# Fitting an antibody to a bacterial ferredoxin

Our target was the ferredoxin subunit of a bacterial 3-phenylpropionate/cinnamic acid dioxygenase.

Its sequence: MQLAAKLNDIPNWGKKVVELNGVQVVFVNVKGEIFACENECPHQGSPLNAGIVKDGPTLSCPRHGYKFNLRTGACIDYPEFLLKTYPVKIDGDDVYVELG

The starting antibody Fv: VH: EVQLQQSGPELVQPGASVKISCKTSGYTFTSYDMHWVKQSHGKSLEWIGGIIPKIDKTSYKQSFKDKATLTVDKSSSTAYMELNSLTSEDSAVYYCATIDDGYWGQGTLVTVSA VL: DILLTQSPAILSVSPGERVSFSCRASQSIDKLLHWFQQRINGSPRLLIEYTSTLQSGIPSRFSGSGSGTDFTLTINSVESEDIADYYCQQSDGPISTFGSGTKLEIK

Co-folded model of the target and the binder:
Amino acid sequence: MQLAAKLNDIPNWGKKVVELNGVQVVFVNVKGEIFACENECPHQGSPLNAGIVKDGPTLSCPRHGYKFNLRTGACIDYPEFLLKTYPVKIDGDDVYVELG
Amino acid sequence: EVQLQQSGPELVQPGASVKISCKTSGYTFTSYDMHWVKQSHGKSLEWIGGIIPKIDKTSYKQSFKDKATLTVDKSSSTAYMELNSLTSEDSAVYYCATIDDGYWGQGTLVTVSA
Amino acid sequence: DILLTQSPAILSVSPGERVSFSCRASQSIDKLLHWFQQRINGSPRLLIEYTSTLQSGIPSRFSGSGSGTDFTLTINSVESEDIADYYCQQSDGPISTFGSGTKLEIK
């Protein structure tokens, strides 16, 4: 796992994009729990950082409204679309992520 | 340059079927969904359905589920729409489109003769 | 299916006037609403994406606003080239719909 962000930089319902090893990672805060996913919608490649976060927790693609479960990466509308998610660990104010 | 080239106009009798082609170029075919839109003379645009080549899934407006069938041939980068059991109400211009980027075919006039 | 209701059916204005087109969705679609222009004998042209994002090559007199269920396209100062039909279109999920359209006429 590598240090990616500070928890204080990701407010509740907020998102932060961090580039790690040439990959854009979107960190999402839902009620204090931090999720990480790729910044590319598997449908047509639209950036997800402008998408809507809702309790579920889900992240919506801003282009076509496809909704992704942030725990599993599965698209609610078409489960064949799988958003790549990354394991996250919190240690104090430090947010760690595992890319591979 | 993105191009969506549709097959030519069709004059058909009631009860027949027609298959409209939409040949694409200038982009990776599986990267974008293909949509089909109906426009009767002097009337509004009506979304028929879409096909997602990446996952081979289709979606249809409820009213078109028994009327239209959408398919693709990935090897020729061509999308197809078949309309069955044609009536005079099916006479229209039909467009294929990658609505996301605003690319539309030139339209295919289908005329169902009385 | 999500119904989009456009009003009025026809707008008739003088050159240089400000005009607004209304589109109402039957349920919330957040900001997933887009605007198209169709001139006579032409294919539709995308003007506005995501409620308010003006597309490249579209004059700055066009703008969009709204969210949820109520959306507006505005032409700040209408020009004769703006004579066309205008459609809203929603993209919330796998099923898309178009509104019934509003025809813009110049007096």

The site was mostly loops, including target P42 to Q44, A50 to K54, C61 to K67, and a patch formed by Y78, E80 and F81. I'll call antibody residues heavy or light, numbering each chain sequentially. All structures and binding effects here were computed, not measured.

## 1. Heavy K54L and I55E

Our first mutant combined heavy K54L and I55E in CDR-H2, and ranked far lower than the start. The lysine had hydrogen-bonded to the backbone of target P42 and H43, while the isoleucine lay against target Y78, E80 and F81. The mutant could not be placed reliably, perhaps because it lost those bonds and put an acid beside target E80.

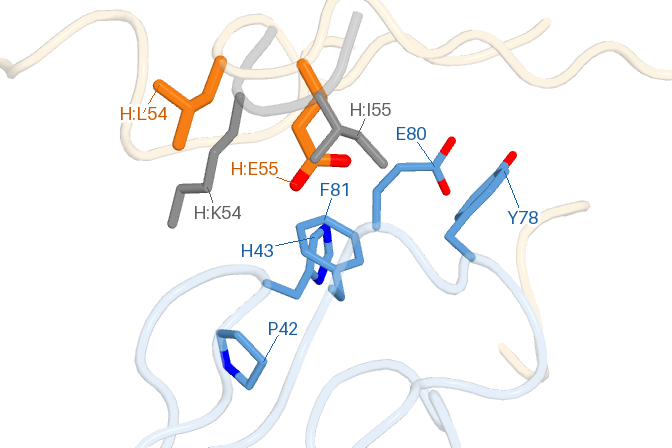
Heavy K54L and I55E on the earlier pose, with old side chains gray, new ones orange, and target P42, H43, Y78, E80 and F81 blue. Only one of the repeated predictions is pictured each time, with dashes for its possible hydrogen bonds; a bond that most other predictions lack is treated as absent in the text.

## 2. Heavy S31Q and K57Y

With heavy S31Q in CDR-H1 and K57Y in CDR-H2, predicted binding was greatly reduced. The serine had only grazed the target, but the lysine had formed a salt bridge with target E80, which tyrosine cannot replace. That may be why no dependable binding mode emerged.

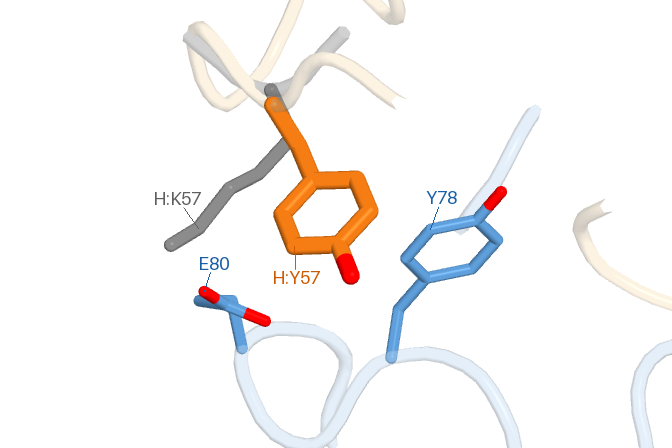
Heavy K57Y beside target Y78 and E80.

## 3. Heavy D33L, light Y50I and D92L

Next came heavy D33L (CDR-H1), light Y50I (CDR-L2) and light D92L (CDR-L3), and predicted affinity was much lower. Heavy D33 had hydrogen-bonded to target H43, light Y50 had rested on target P62, and light D92 had paired with target K67. The new pose was uncertain, but leucine side chains could make neither polar link.

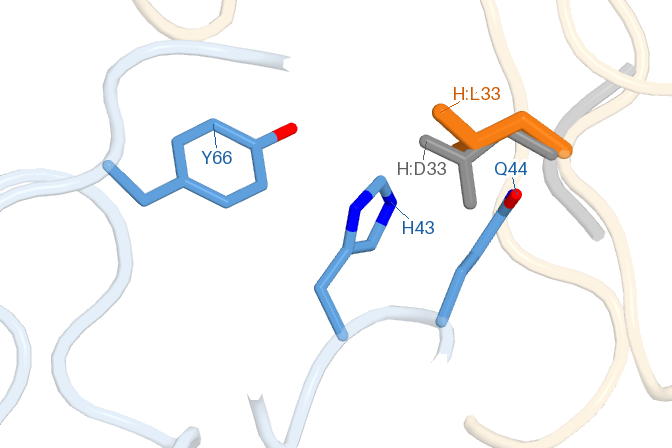
Heavy D33L near target H43, Q44 and Y66.

## 4. Heavy S31H and S59R, light S91N

Heavy S31H and S59R with light S91N ranked higher. The histidine now leaned on target Q44, while the CDR-H2 arginine, like the serine before it, only brushed target Y78. In CDR-L3, the asparagine kept serine's bond to the target R63 backbone and also reached target H64. Heavy D101 gained hydrogen bonds to target Q44 and H64. Larger polar side chains may have filled the interface better, though no edit was tested alone. All three entered the running best.

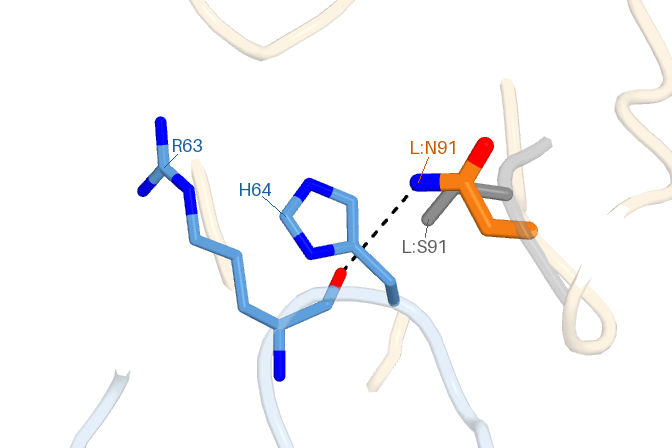
Light S91N beside target R63 and H64.

## 5. Heavy D101S, light L32Y and P94S

Predicted binding was sharply reduced by heavy D101S (CDR-H3) with light L32Y (CDR-L1) and P94S (CDR-L3). Removing the aspartate cost its hydrogen bonds and its salt bridge to target R63. The tyrosine touched target I52 in place of R63, and proline's packing against target Y66 and Y78 largely vanished. Any of these could have mattered.

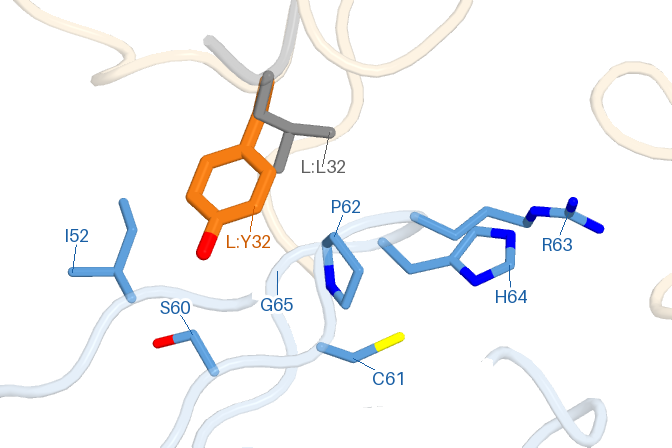
Light L32Y with target I52 and S60 through G65.

## 6. Heavy K54Y and I55G

The mutant carrying heavy K54Y and I55G ranked far below the running best. It had no trustworthy pose, so we can only infer why: glycine removed the side chain covering target Y78, E80 and F81, and tyrosine may have missed lysine's bond to the target H43 backbone.

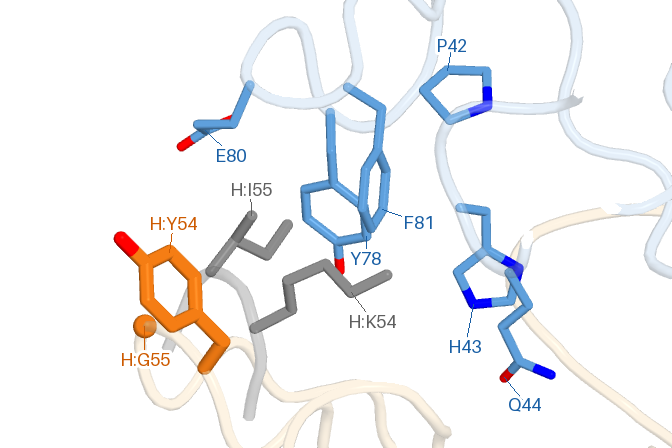
Heavy K54Y and I55G on the earlier pose, near target H43, Y78, E80 and F81.

## 7. Heavy D101Q, light Y50F and D92E

For heavy D101Q with light Y50F and D92E, predicted affinity was lower. These edits looked conservative, yet each removed a polar contact. Glutamine lost the salt bridge to target R63, and phenylalanine lacked the hydroxyl that had bonded to the target A50 backbone. Glutamate kept the charge but no longer paired with target K67, suggesting that length mattered too.

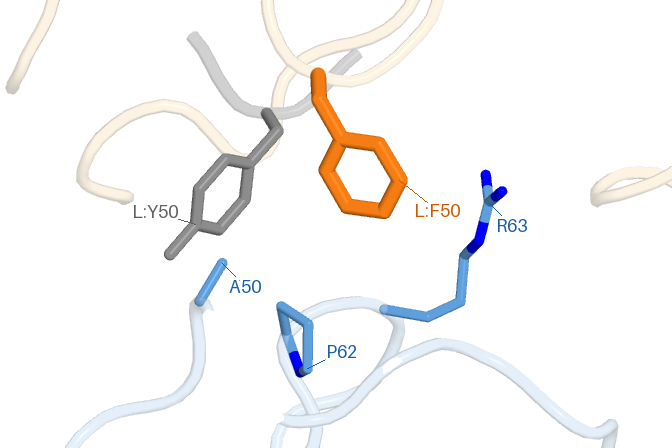
Light Y50F near target A50, P62 and R63.

## 8. Light L32W and Y50L

Light L32W and Y50L left predicted binding much reduced. Tryptophan met target I52, S60 and G65, giving up the old contacts with target P62 and R63. The new leucine still touched target P62 but lost the bond to target A50. Heavy-chain contacts changed too, so the bulky ring may have shifted the whole antibody.

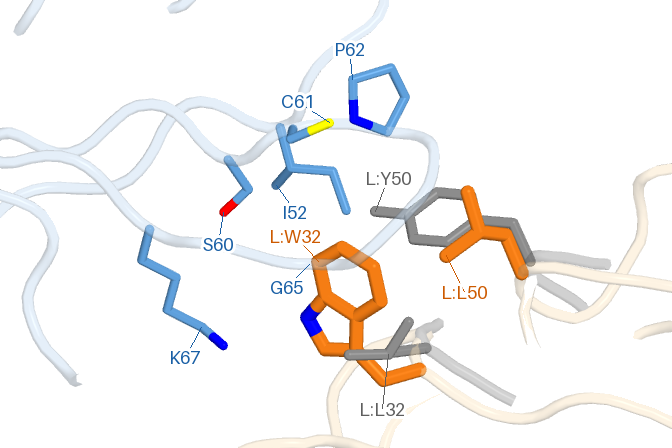
Light L32W and Y50L near target I52, S60, P62 and G65, with the old binder laid onto the new pose.

## 9. Heavy D100E, light Y50R

Pairing heavy D100E in CDR-H3 with light Y50R gave a mutant that ranked lower. Glutamate lay against target H64, without aspartate's backbone bond to target R63. The new arginine lost the bond to target A50 and brought its positive charge close to target R63, where repulsion was plausible.

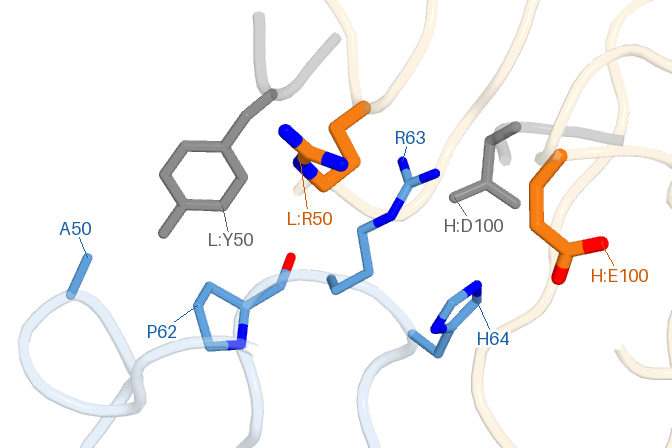
Heavy D100E and light Y50R among target A50, P62, R63 and H64.

## 10. Heavy D101S, light D30G and P94G

Predicted affinity was far lower with heavy D101S plus light D30G and P94G. Serine again gave up the polar links to target Q44, R63 and H64. The CDR-L1 glycine scarcely reached target I52, and the CDR-L3 glycine traded packing against target Y66 and Y78 for a backbone bond to target H64. Both glycines may also have loosened their loops.

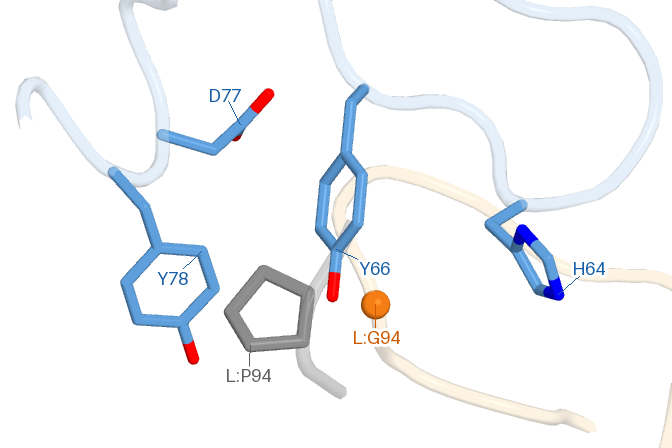
Light P94G with target H64, Y66, D77 and Y78.

## 11. Heavy D33T, I52V and D101Y

Together, heavy D33T, I52V and D101Y ranked much lower. They removed two acids that had engaged target H43 and R63, and shortened a CDR-H2 side chain resting on target Y78 and F81. No convincing complex emerged to show which loss mattered.

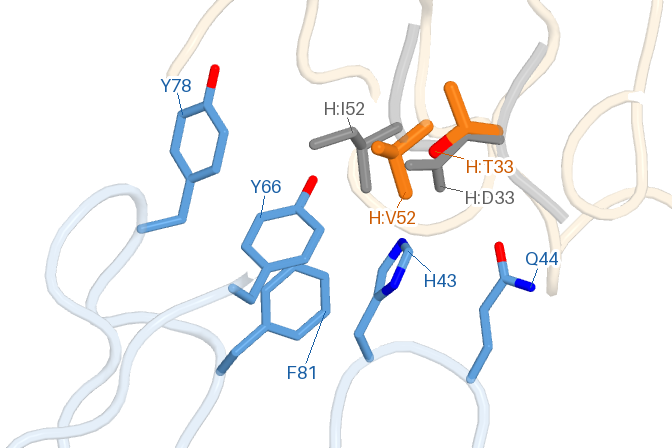
Heavy D33T and I52V on the earlier pose, near target H43, Q44, Y78 and F81.

## 12. Heavy P53L and D100H

With heavy P53L and D100H, predicted binding was improved. Histidine settled against target H64, replacing aspartate's backbone bond to target R63. Neither residue at heavy 53 touched the target consistently, though removing proline might have relaxed CDR-H2. The contacts did not clearly explain the gain, and both edits joined the running best.

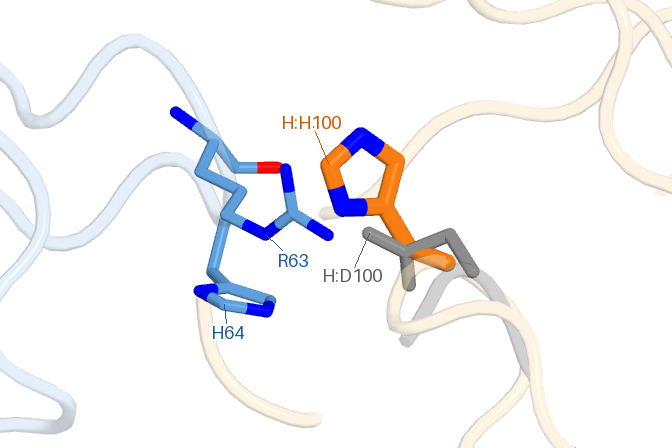
Heavy D100H beside target R63 and H64.

## 13. Heavy D101N, light L32F and Y50K

Heavy D101N with light L32F and Y50K made predicted affinity much lower. Phenylalanine added contact with target I52 and C61, but asparagine lost hold of target Q44 and R63, and lysine dropped the bond to target A50. Target R63 thus lost an acidic partner and gained a positive neighbor, probably a poor exchange.

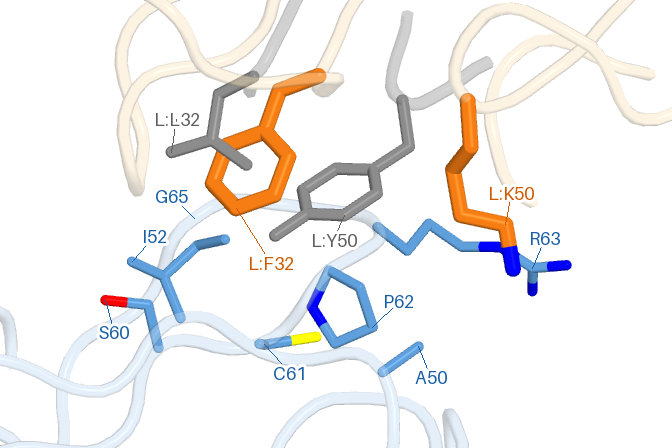
Light L32F and Y50K near target A50, I52, P62 and R63.

## 14. Heavy D101Q, light E49Y

After heavy D101Q and the framework edit light E49Y, predicted binding was essentially unchanged. Both salt bridges to target R63 disappeared, but the tyrosine and light H34 lay against that arginine, and light Q55 hydrogen-bonded to it. Those contacts may have compensated. Neither edit was kept.

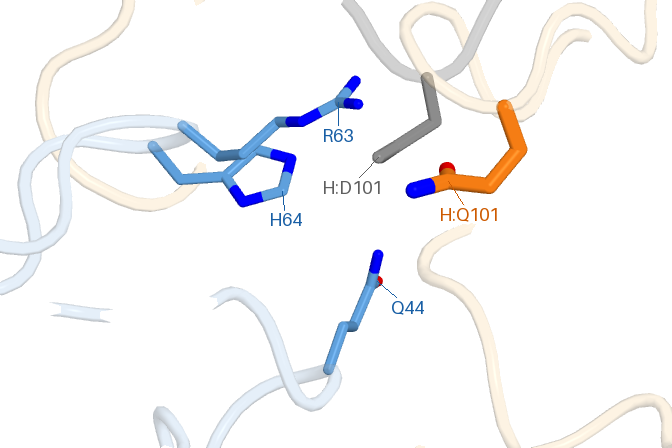
Heavy D101Q with target Q44, R63 and H64.

## 15. Heavy H100D and D101E, light N91S

Two reversions, heavy H100D and light N91S, accompanied heavy D101E, and the mutant ranked lower. Glutamate kept the salt bridge to target R63, and both restored residues still touched target H64. Serine lacked asparagine's bond to the target R63 backbone, but otherwise the contacts explained little.

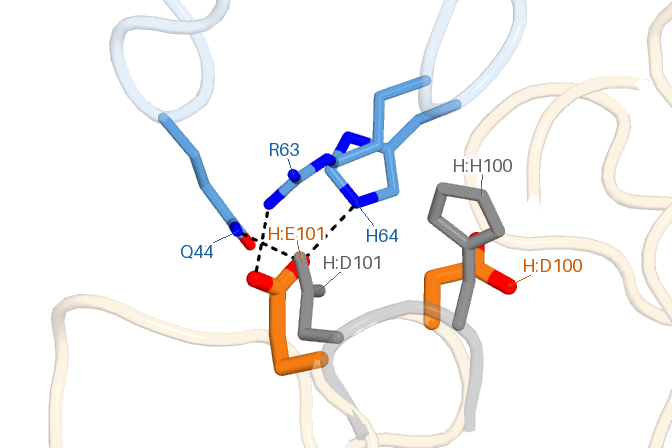
Heavy H100D and D101E beside target Q44, R63 and H64.

## 16. Heavy Y32S and D33Y

In CDR-H1, heavy Y32S and D33Y greatly reduced predicted binding. Heavy Y32 had only skimmed target Q44, whereas heavy D33 had hydrogen-bonded to target H43 and Y66. The mutant's placement was unreliable, perhaps because a large ring could not fit that small polar site.

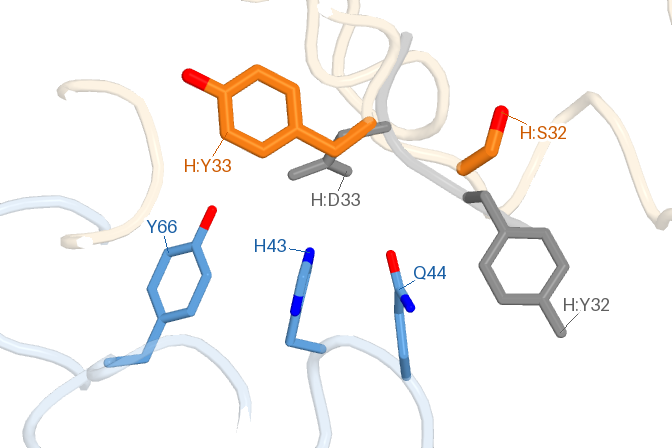
Heavy Y32S and D33Y on the earlier pose, near target H43, Q44 and Y66.

## 17. Heavy H100L, light L32Q

Predicted affinity was higher with heavy H100L and light L32Q. Where histidine had touched target H64, leucine lay along target R63 and bonded to it through its own backbone. Glutamine replaced packing against target P62 and G65 with hydrogen bonds to the backbone of target P62 and R63. A flexible amide may suit that exposed backbone, though either edit could have driven the gain. Both were kept.

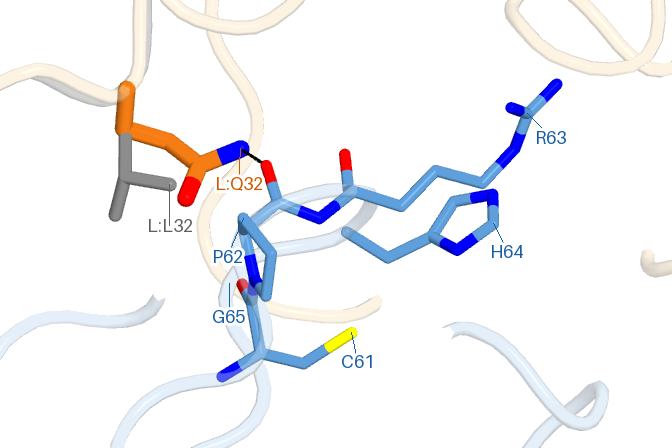
Light L32Q beside target C61 through G65.

## What the predictions favored

Mutant 17 was the best design and ranked far higher than the start. It carried heavy S31H, P53L, S59R and D100L, with light L32Q and S91N.

Its sequence: VH: EVQLQQSGPELVQPGASVKISCKTSGYTFTHYDMHWVKQSHGKSLEWIGGIILKIDKTRYKQSFKDKATLTVDKSSSTAYMELNSLTSEDSAVYYCATILDGYWGQGTLVTVSA VL: DILLTQSPAILSVSPGERVSFSCRASQSIDKQLHWFQQRINGSPRLLIEYTSTLQSGIPSRFSGSGSGTDFTLTINSVESEDIADYYCQQNDGPISTFGSGTKLEIK

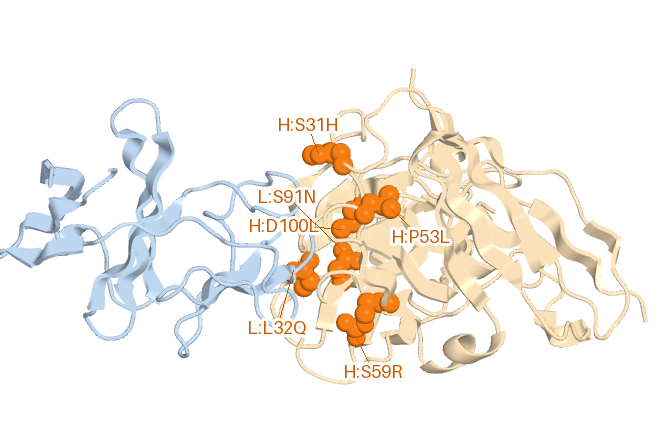
The final complex, with the target pale blue, the binder pale orange and side chains changed from the start as orange spheres.

So what did this target want? The predictions favored surrounding target P62 to H64 with leucine at heavy 100, amides at light 32 and 91, and acids at heavy 101 and light 49. They also favored a small acid at heavy 33 for target H43, histidine at heavy 31 against target Q44, and hydrophobic heavy I52 and I55 over target Y78 and F81. Heavy K54 and light Y50 supplied bonds to the target backbone, while heavy K57 and light D92 complemented target E80 and K67.

Because edits always came in groups, these preferences remain inferences. The predictions argued against aromatics at light 32, positive charges at light 50, shrinking light P94, and replacing heavy D33, K54 or I55. Losing the acid at heavy 101 was tolerated only alongside light E49Y, when target R63 found other partners.